Biochemist: The target is a YlxR domain-containing protein from Propionibacteriaceae, possibly just one domain of it: MNPQRTCIGCRAVDDQTTLVRLVRQGVTVVDGTSPRLPGRGAYVHSHCLELAERRHAIRRAFGPGAELDPAARSVILRSGS

The starting design is a 92-residue minibinder: MKKEIEKYFVKLLKGIVSGYDEVKQLPLFDLAVEIAEYESGEIVEFSDKNREKAKKIIEKVFEKAFKKDYDIKIEWDKDDENFIVYLKRKKQ

This is the structural model for those sequences.
């Protein structure tokens, strides 16, 4: 199965395997890609994370008050380099 | 929905699906929130209890953008807890 998702940063359609799956846990958004965490998923290329933040896409996907975990953010940004 | 805002999002959506005959599984809650925030000028949250309101916003823009050339189906994906749209280009 090759489900496709849209990156919330650049809005390009891509294979889910090329995307980081973000999931909200409480008020914190974390990387729920591997292992796959349950809940609402939003997908982003690692290299699009800062664009997604500038567009407020994480807050829109998960509601006001939802913030990306700083540790997860750092790991994702290093992966996208 | 004001016509200028509708035109903006119609153009945006057409750019996203340009070059595809079939598009599946767009994560649509952030789109619904974005549209509502442009309309109101305020931060908007949709929850599970107003899911149908978000769906109506999405449907209006997708119908305007694609109904002429595509069959449109919007469903709730419980695995991702988000709306998914299926677009399939109509036979000519």

What is the site like?

Structural biologist: It is rich in arginine, and every arginine we name belongs to the target. R55, R59 and R60 sit in helices, R5, R11 and R21 in strands, and R36 and R40 in loops. All structures and binding effects here come from prediction, not laboratory measurement.

Biochemist: The first step edits the binder with L26G and D30E. Loop residue L26 grazes target T6 and V13, while D30, in helix 2, rests against target R60 and A61. What happens?

Structural biologist: A large predicted gain makes this the running best. G26 hydrogen-bonds to target T6, backbone to backbone, and E30 forms salt bridges with R11 and R60. Glycine probably lets the chains approach while glutamate extends the charge's reach, but their contributions can't be separated.

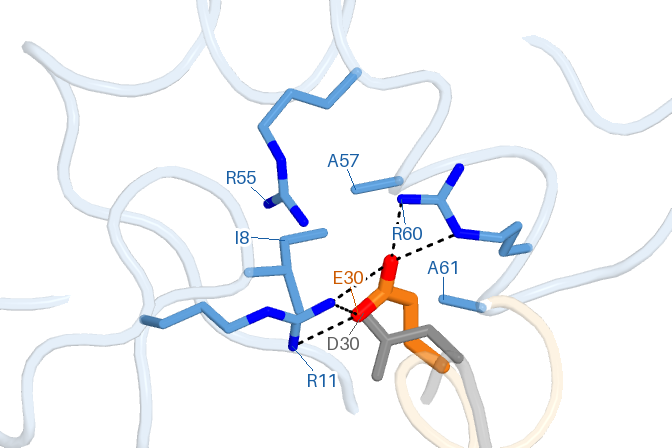
D30E near target R11, R60 and A61, with the old side chain gray, the new orange and target residues blue. Here and below, any dashes link polar atoms that lie close in one sampled model; the description keeps to bonds found in a majority of the models.

Biochemist: With both carried forward, what about E34D and D79E? E34, in helix 2, pairs with R11, R55 and R60; loop residue D79 skims target R21, R36 and G39.

Structural biologist: The variant ranks far worse, with no reliable placement on the target. Aspartate may be too short to span three arginines, though D79E could contribute.

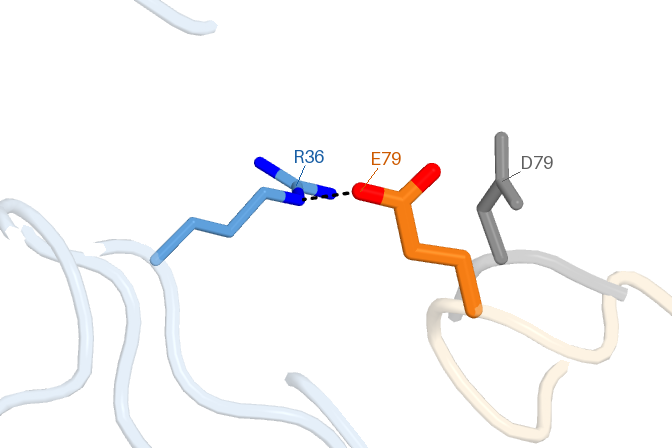
D79E beside target R36.

Biochemist: And F29L with L31M? In helix 2, F29 lies against R40 and L31 against R11.

Structural biologist: The prediction is essentially unchanged, so neither is kept. Both contacts persist, although binder D48 loses its salt bridge with R40. These positions seem to tolerate other hydrophobic side chains.

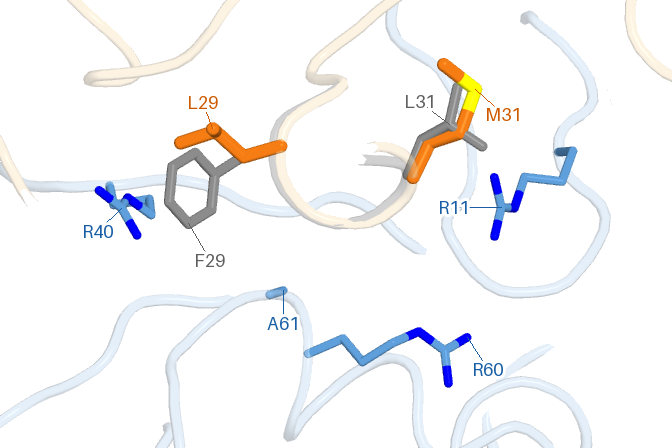
F29L and L31M with target R11 and R40.

Biochemist: Next come Y20L, E30Q and E37M. Loop residue Y20 brushes target V13, E30 bridges R11 and R60, and E37, in helix 2, pairs with R59 and touches R60.

Structural biologist: That comes out far behind in the prediction, without a dependable binding arrangement. Removing two negative charges that face arginines is the likely cause.

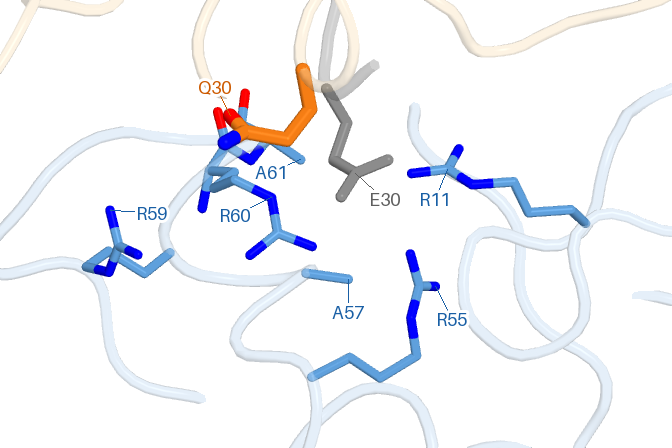
E30Q, overlaid on the earlier design's pose, near target R11 and R60.

Biochemist: How do G26S and E30Y fare, replacing the backbone partner of target T6 and the glutamate between R11 and R60?

Structural biologist: The modelled interface deteriorates sharply. S26 makes no stable contact, Y30 only meets target A61, and binder E34 loses R55. Serine may crowd the backbone pairing, and tyrosine cannot replace the charge.

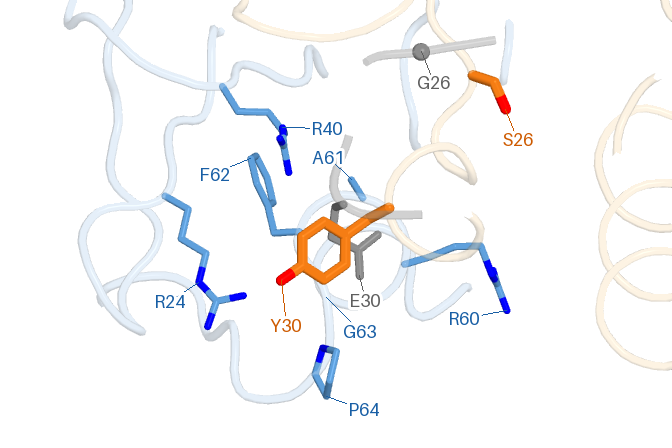
E30Y and G26S, with the old binder overlaid on the new pose, near target R60 and A61.

Biochemist: What about E30G, E34F and E81A? The first two share R11 and R60. E81, in strand 3, lies against target G39 and R40, hydrogen-bonding to R40 through its backbone.

Structural biologist: They are strongly disfavored by the calculation, and the binder's position becomes uncertain. Losing three carboxylates probably leaves too little to complement the arginines.

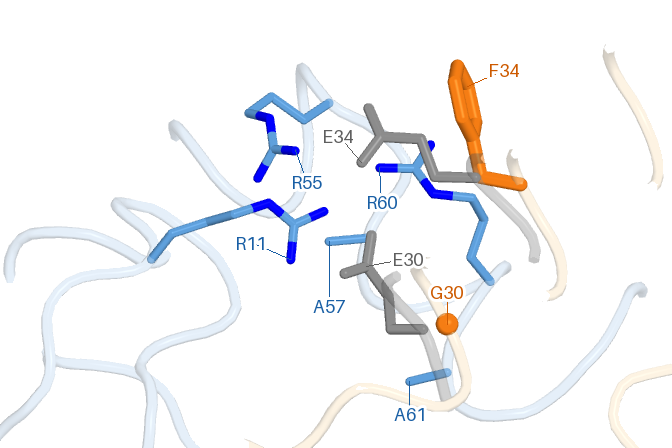
E30G and E34F, overlaid on the earlier design's pose, near target R11, R55 and R60.

Biochemist: Then V33K and E37K, in helix 2? Both original residues touch R60, and E37 pairs with R59.

Structural biologist: The predicted loss is large, and no convincing complex emerges. Lysines here would plausibly repel those arginines.

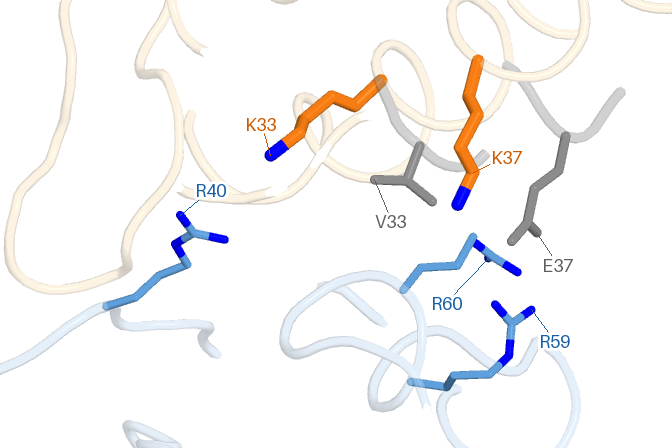
V33K and E37K, overlaid on the earlier design's pose, near target R59 and R60.

Biochemist: Now L12M, K24Q and F29W. L12, in helix 1, grazes R11. K24, in strand 1, hydrogen-bonds through its backbone to target Q4 and sits near R5. F29 touches R40.

Structural biologist: This ranks better and becomes the running best. M12 settles against R11, Q24 adds a hydrogen bond to target Q4's backbone, W29 keeps R40, and binder I84 meets R5. Relieving repulsion from R5 may help, as may fuller packing; no edit is isolated.

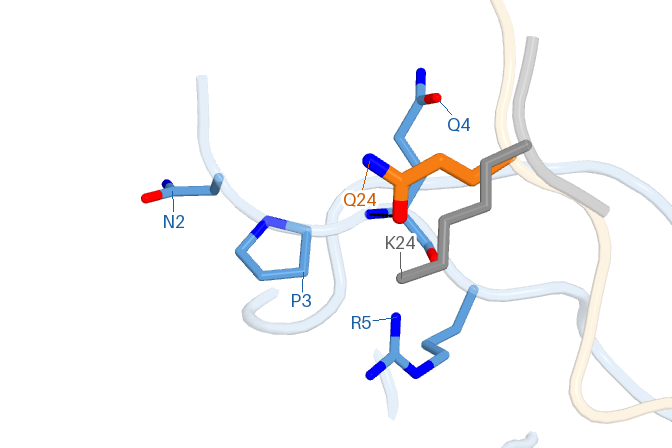
K24Q beside target Q4 and R5.

Biochemist: From there, what do P27F and E81D do? Loop residue P27 rests on target R5 and Y43, and E81 on target G39 and R40.

Structural biologist: They rank far worse, even though D81 gains a salt bridge with R40. F27 touches target T6 instead, and binder Q24 and G26 lose backbone bonds to the target. Proline may hold this stretch in shape for pairing.

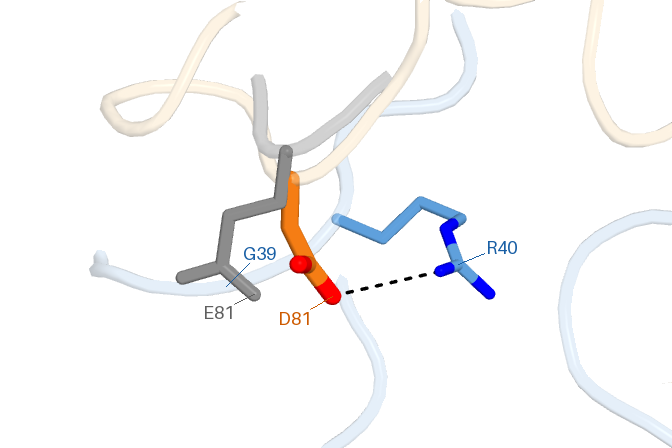
E81D beside target G39 and R40.

Biochemist: And Q24E with I84M? Q24 hydrogen-bonds to target Q4, while I84, in strand 3, leans on R5.

Structural biologist: The calculation finds little difference, so the running best stays. E24 keeps its bonds and adds a salt bridge with R5, which M84 still touches. An extra charge pair need not help, perhaps because binder D80 already engages R5.

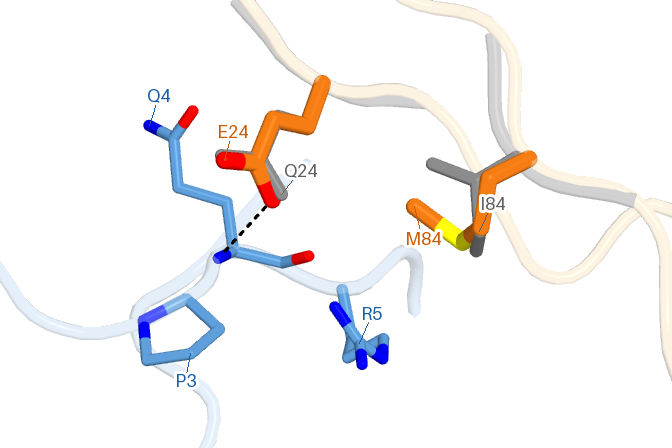
Q24E and I84M near target Q4 and R5.

Biochemist: How about L31F and I84L? L31 now only skims R11, and I84 contacts R5.

Structural biologist: The ranking is about level, and neither is adopted. F31 lies against R11 and L84 against R5, suggesting some latitude in hydrophobic shape.

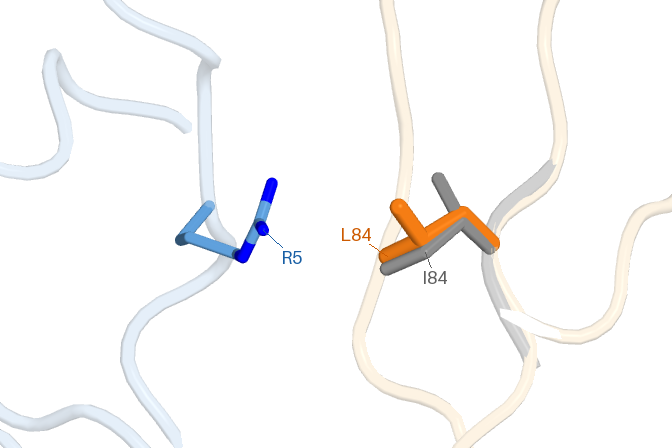
I84L beside target R5.

Biochemist: Take L31V and E81K, then, changing that light R11 contact and the glutamate alongside R40.

Structural biologist: The design falls far behind in the prediction. V31 has no lasting contact, while K81 retains the glutamate's contacts. Those alone explain little, but a positive charge beside R40 is plausibly unfavorable.

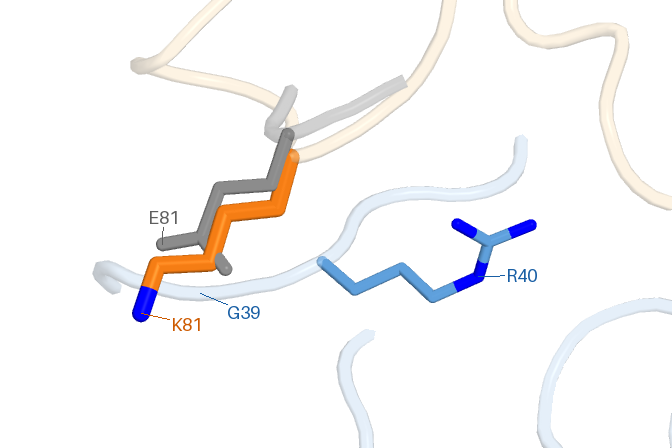
E81K beside target G39 and R40.

Biochemist: What of E22N and E30P? E22, in strand 1, brushes target Q4; E30 bridges R11 and R60.

Structural biologist: They bring a predicted loss. N22 still brushes Q4. P30 touches target R60 and A61 without salt bridges, and binder E34 loses R55. The missing charge probably matters, and proline may also distort the helix.

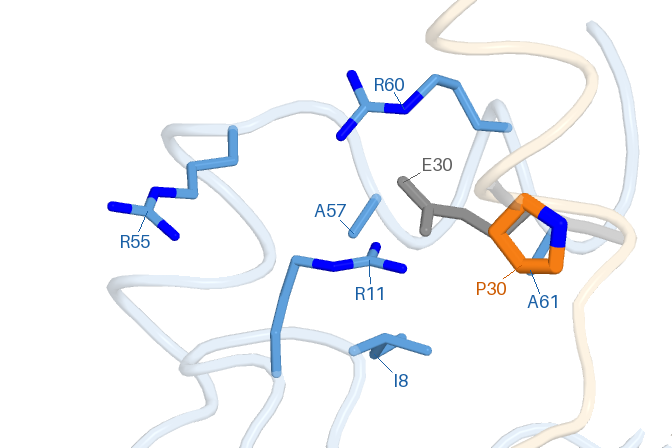
E30P near target R11, R60 and A61.

Biochemist: And E81W with I84W, where strand 3 meets target G39, R40 and R5?

Structural biologist: The calculation disfavors them heavily and cannot place the binder with confidence. Two tryptophans may be too bulky, and a negative charge is gone too.

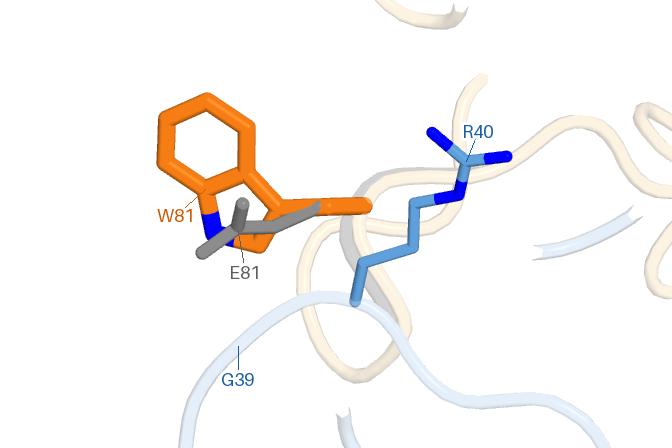
E81W beside target G39 and R40.

Biochemist: Next are V23A and Q25V, in strand 1. V23 lies against target V13, and Q25 lightly touches target T6 and V13.

Structural biologist: The modelled interface improves, giving a new running best. A23 just reaches target Q4, V25 keeps the light contacts, and binder Q24 gains target P3. The contacts hardly explain the gain; valine's preference for strands might contribute.

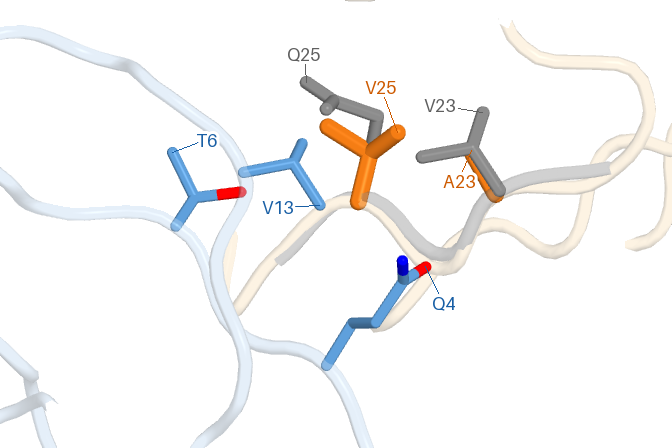
V23A and Q25V near target Q4, T6 and V13.

Biochemist: Building on that, what about Q24M and D79Q? Q24 touches target P3 and hydrogen-bonds to target Q4; D79's backbone bonds to R21.

Structural biologist: The pair ranks worse. M24 touches both residues but loses the hydrogen bonds, while Q79 keeps its bond. Position 24 may need a polar tip, although the lost charge at 79 could also count.

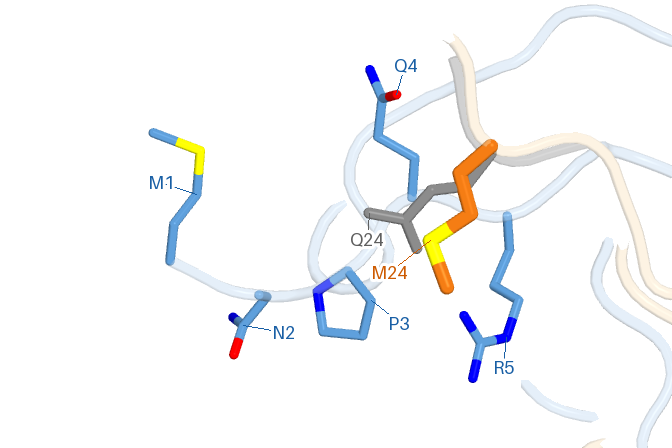
Q24M beside target P3 and Q4.

Biochemist: And P27N with W29D? P27 rests on target R5 and Y43, and W29 on R40.

Structural biologist: A large predicted loss follows. N27 hydrogen-bonds to target R5 and G41, and D29 pairs with R40. However, binder M12 and I16 leave R11, and Q24 loses its backbone bond to target Q4. The new polar contacts seem to come at the expense of the wider fit.

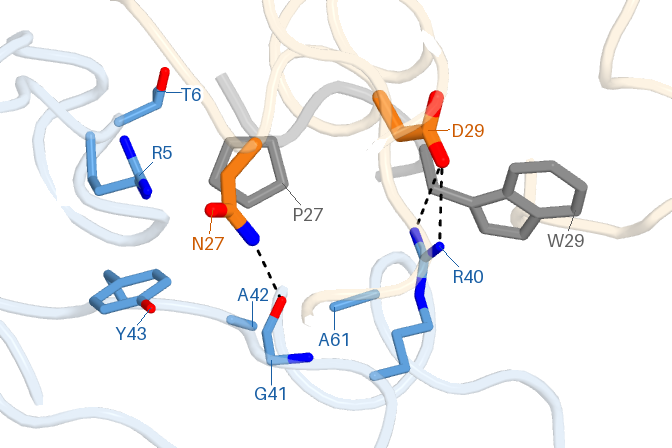
P27N and W29D near target R5, R40, G41 and Y43.

Biochemist: What about the loop edits V44P and D80N? V44 grazes R59. D80 forms salt bridges with R5, R21 and R36 and hydrogen-bonds to target G41 and Y43.

Structural biologist: They come out behind in the prediction. N80 hydrogen-bonds to target R21, R36, G41 and Y43 but has no salt bridges. P44 makes no consistent contact, and binder E37 and D48 lose their charge pairs. Both neutralizing the aspartate and reshaping the loop could contribute.

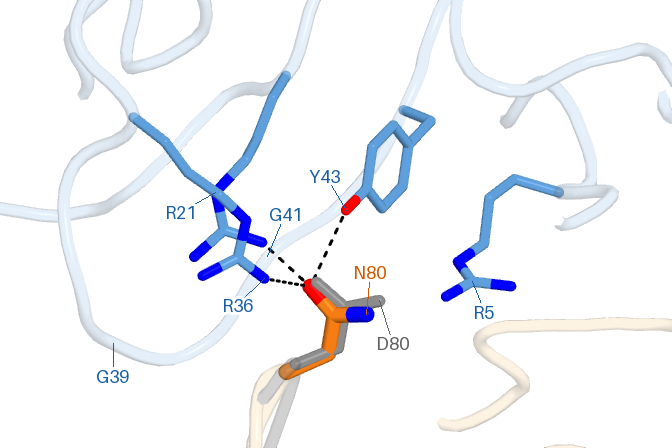
D80N among target R5, R21, R36, G41 and Y43.

Biochemist: Which design is best overall?

Structural biologist: The one carrying L12M, V23A, K24Q, Q25V, L26G, F29W and D30E. It ranks far better than the start, with a confidently predicted interface: MKKEIEKYFVKMLKGIVSGYDEAQVGPLWELAVEIAEYESGEIVEFSDKNREKAKKIIEKVFEKAFKKDYDIKIEWDKDDENFIVYLKRKKQ

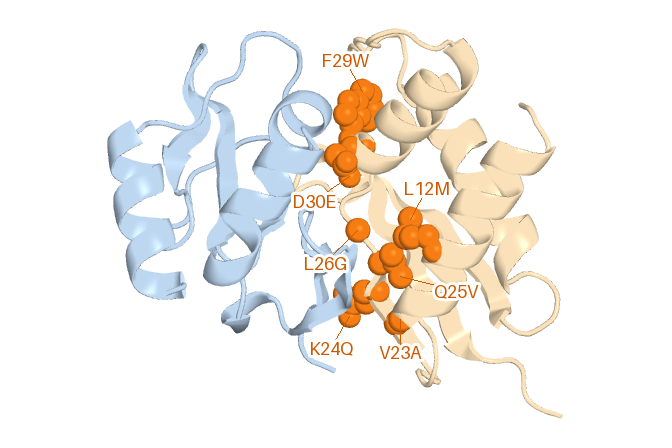
The final complex, with the target pale blue, the binder pale orange and side chains changed from the start as orange spheres.

Biochemist: So what does this target want from a binder?

Structural biologist: The predictions favor well-placed acidic side chains: glutamates at binder positions 30, 34 and 37 facing R11, R55, R59 and R60, aspartate at 80 among R5, R21 and R36, and glutamate at 81 beside R40.

They also favor a close backbone fit along target Q4 to T6, with glutamine or glutamate at binder position 24, glycine at 26 and proline at 27. Hydrophobic residues at 12, 16, 29, 33 and 84 lie against arginines, with some freedom of shape at 29 and 84.

They suggest avoiding lysines near the arginines, neutralizing or shortening the key acids, double tryptophans in strand 3, and trading backbone bonds for extra salt bridges. Since the edits come in groups, each single-position preference remains an inference.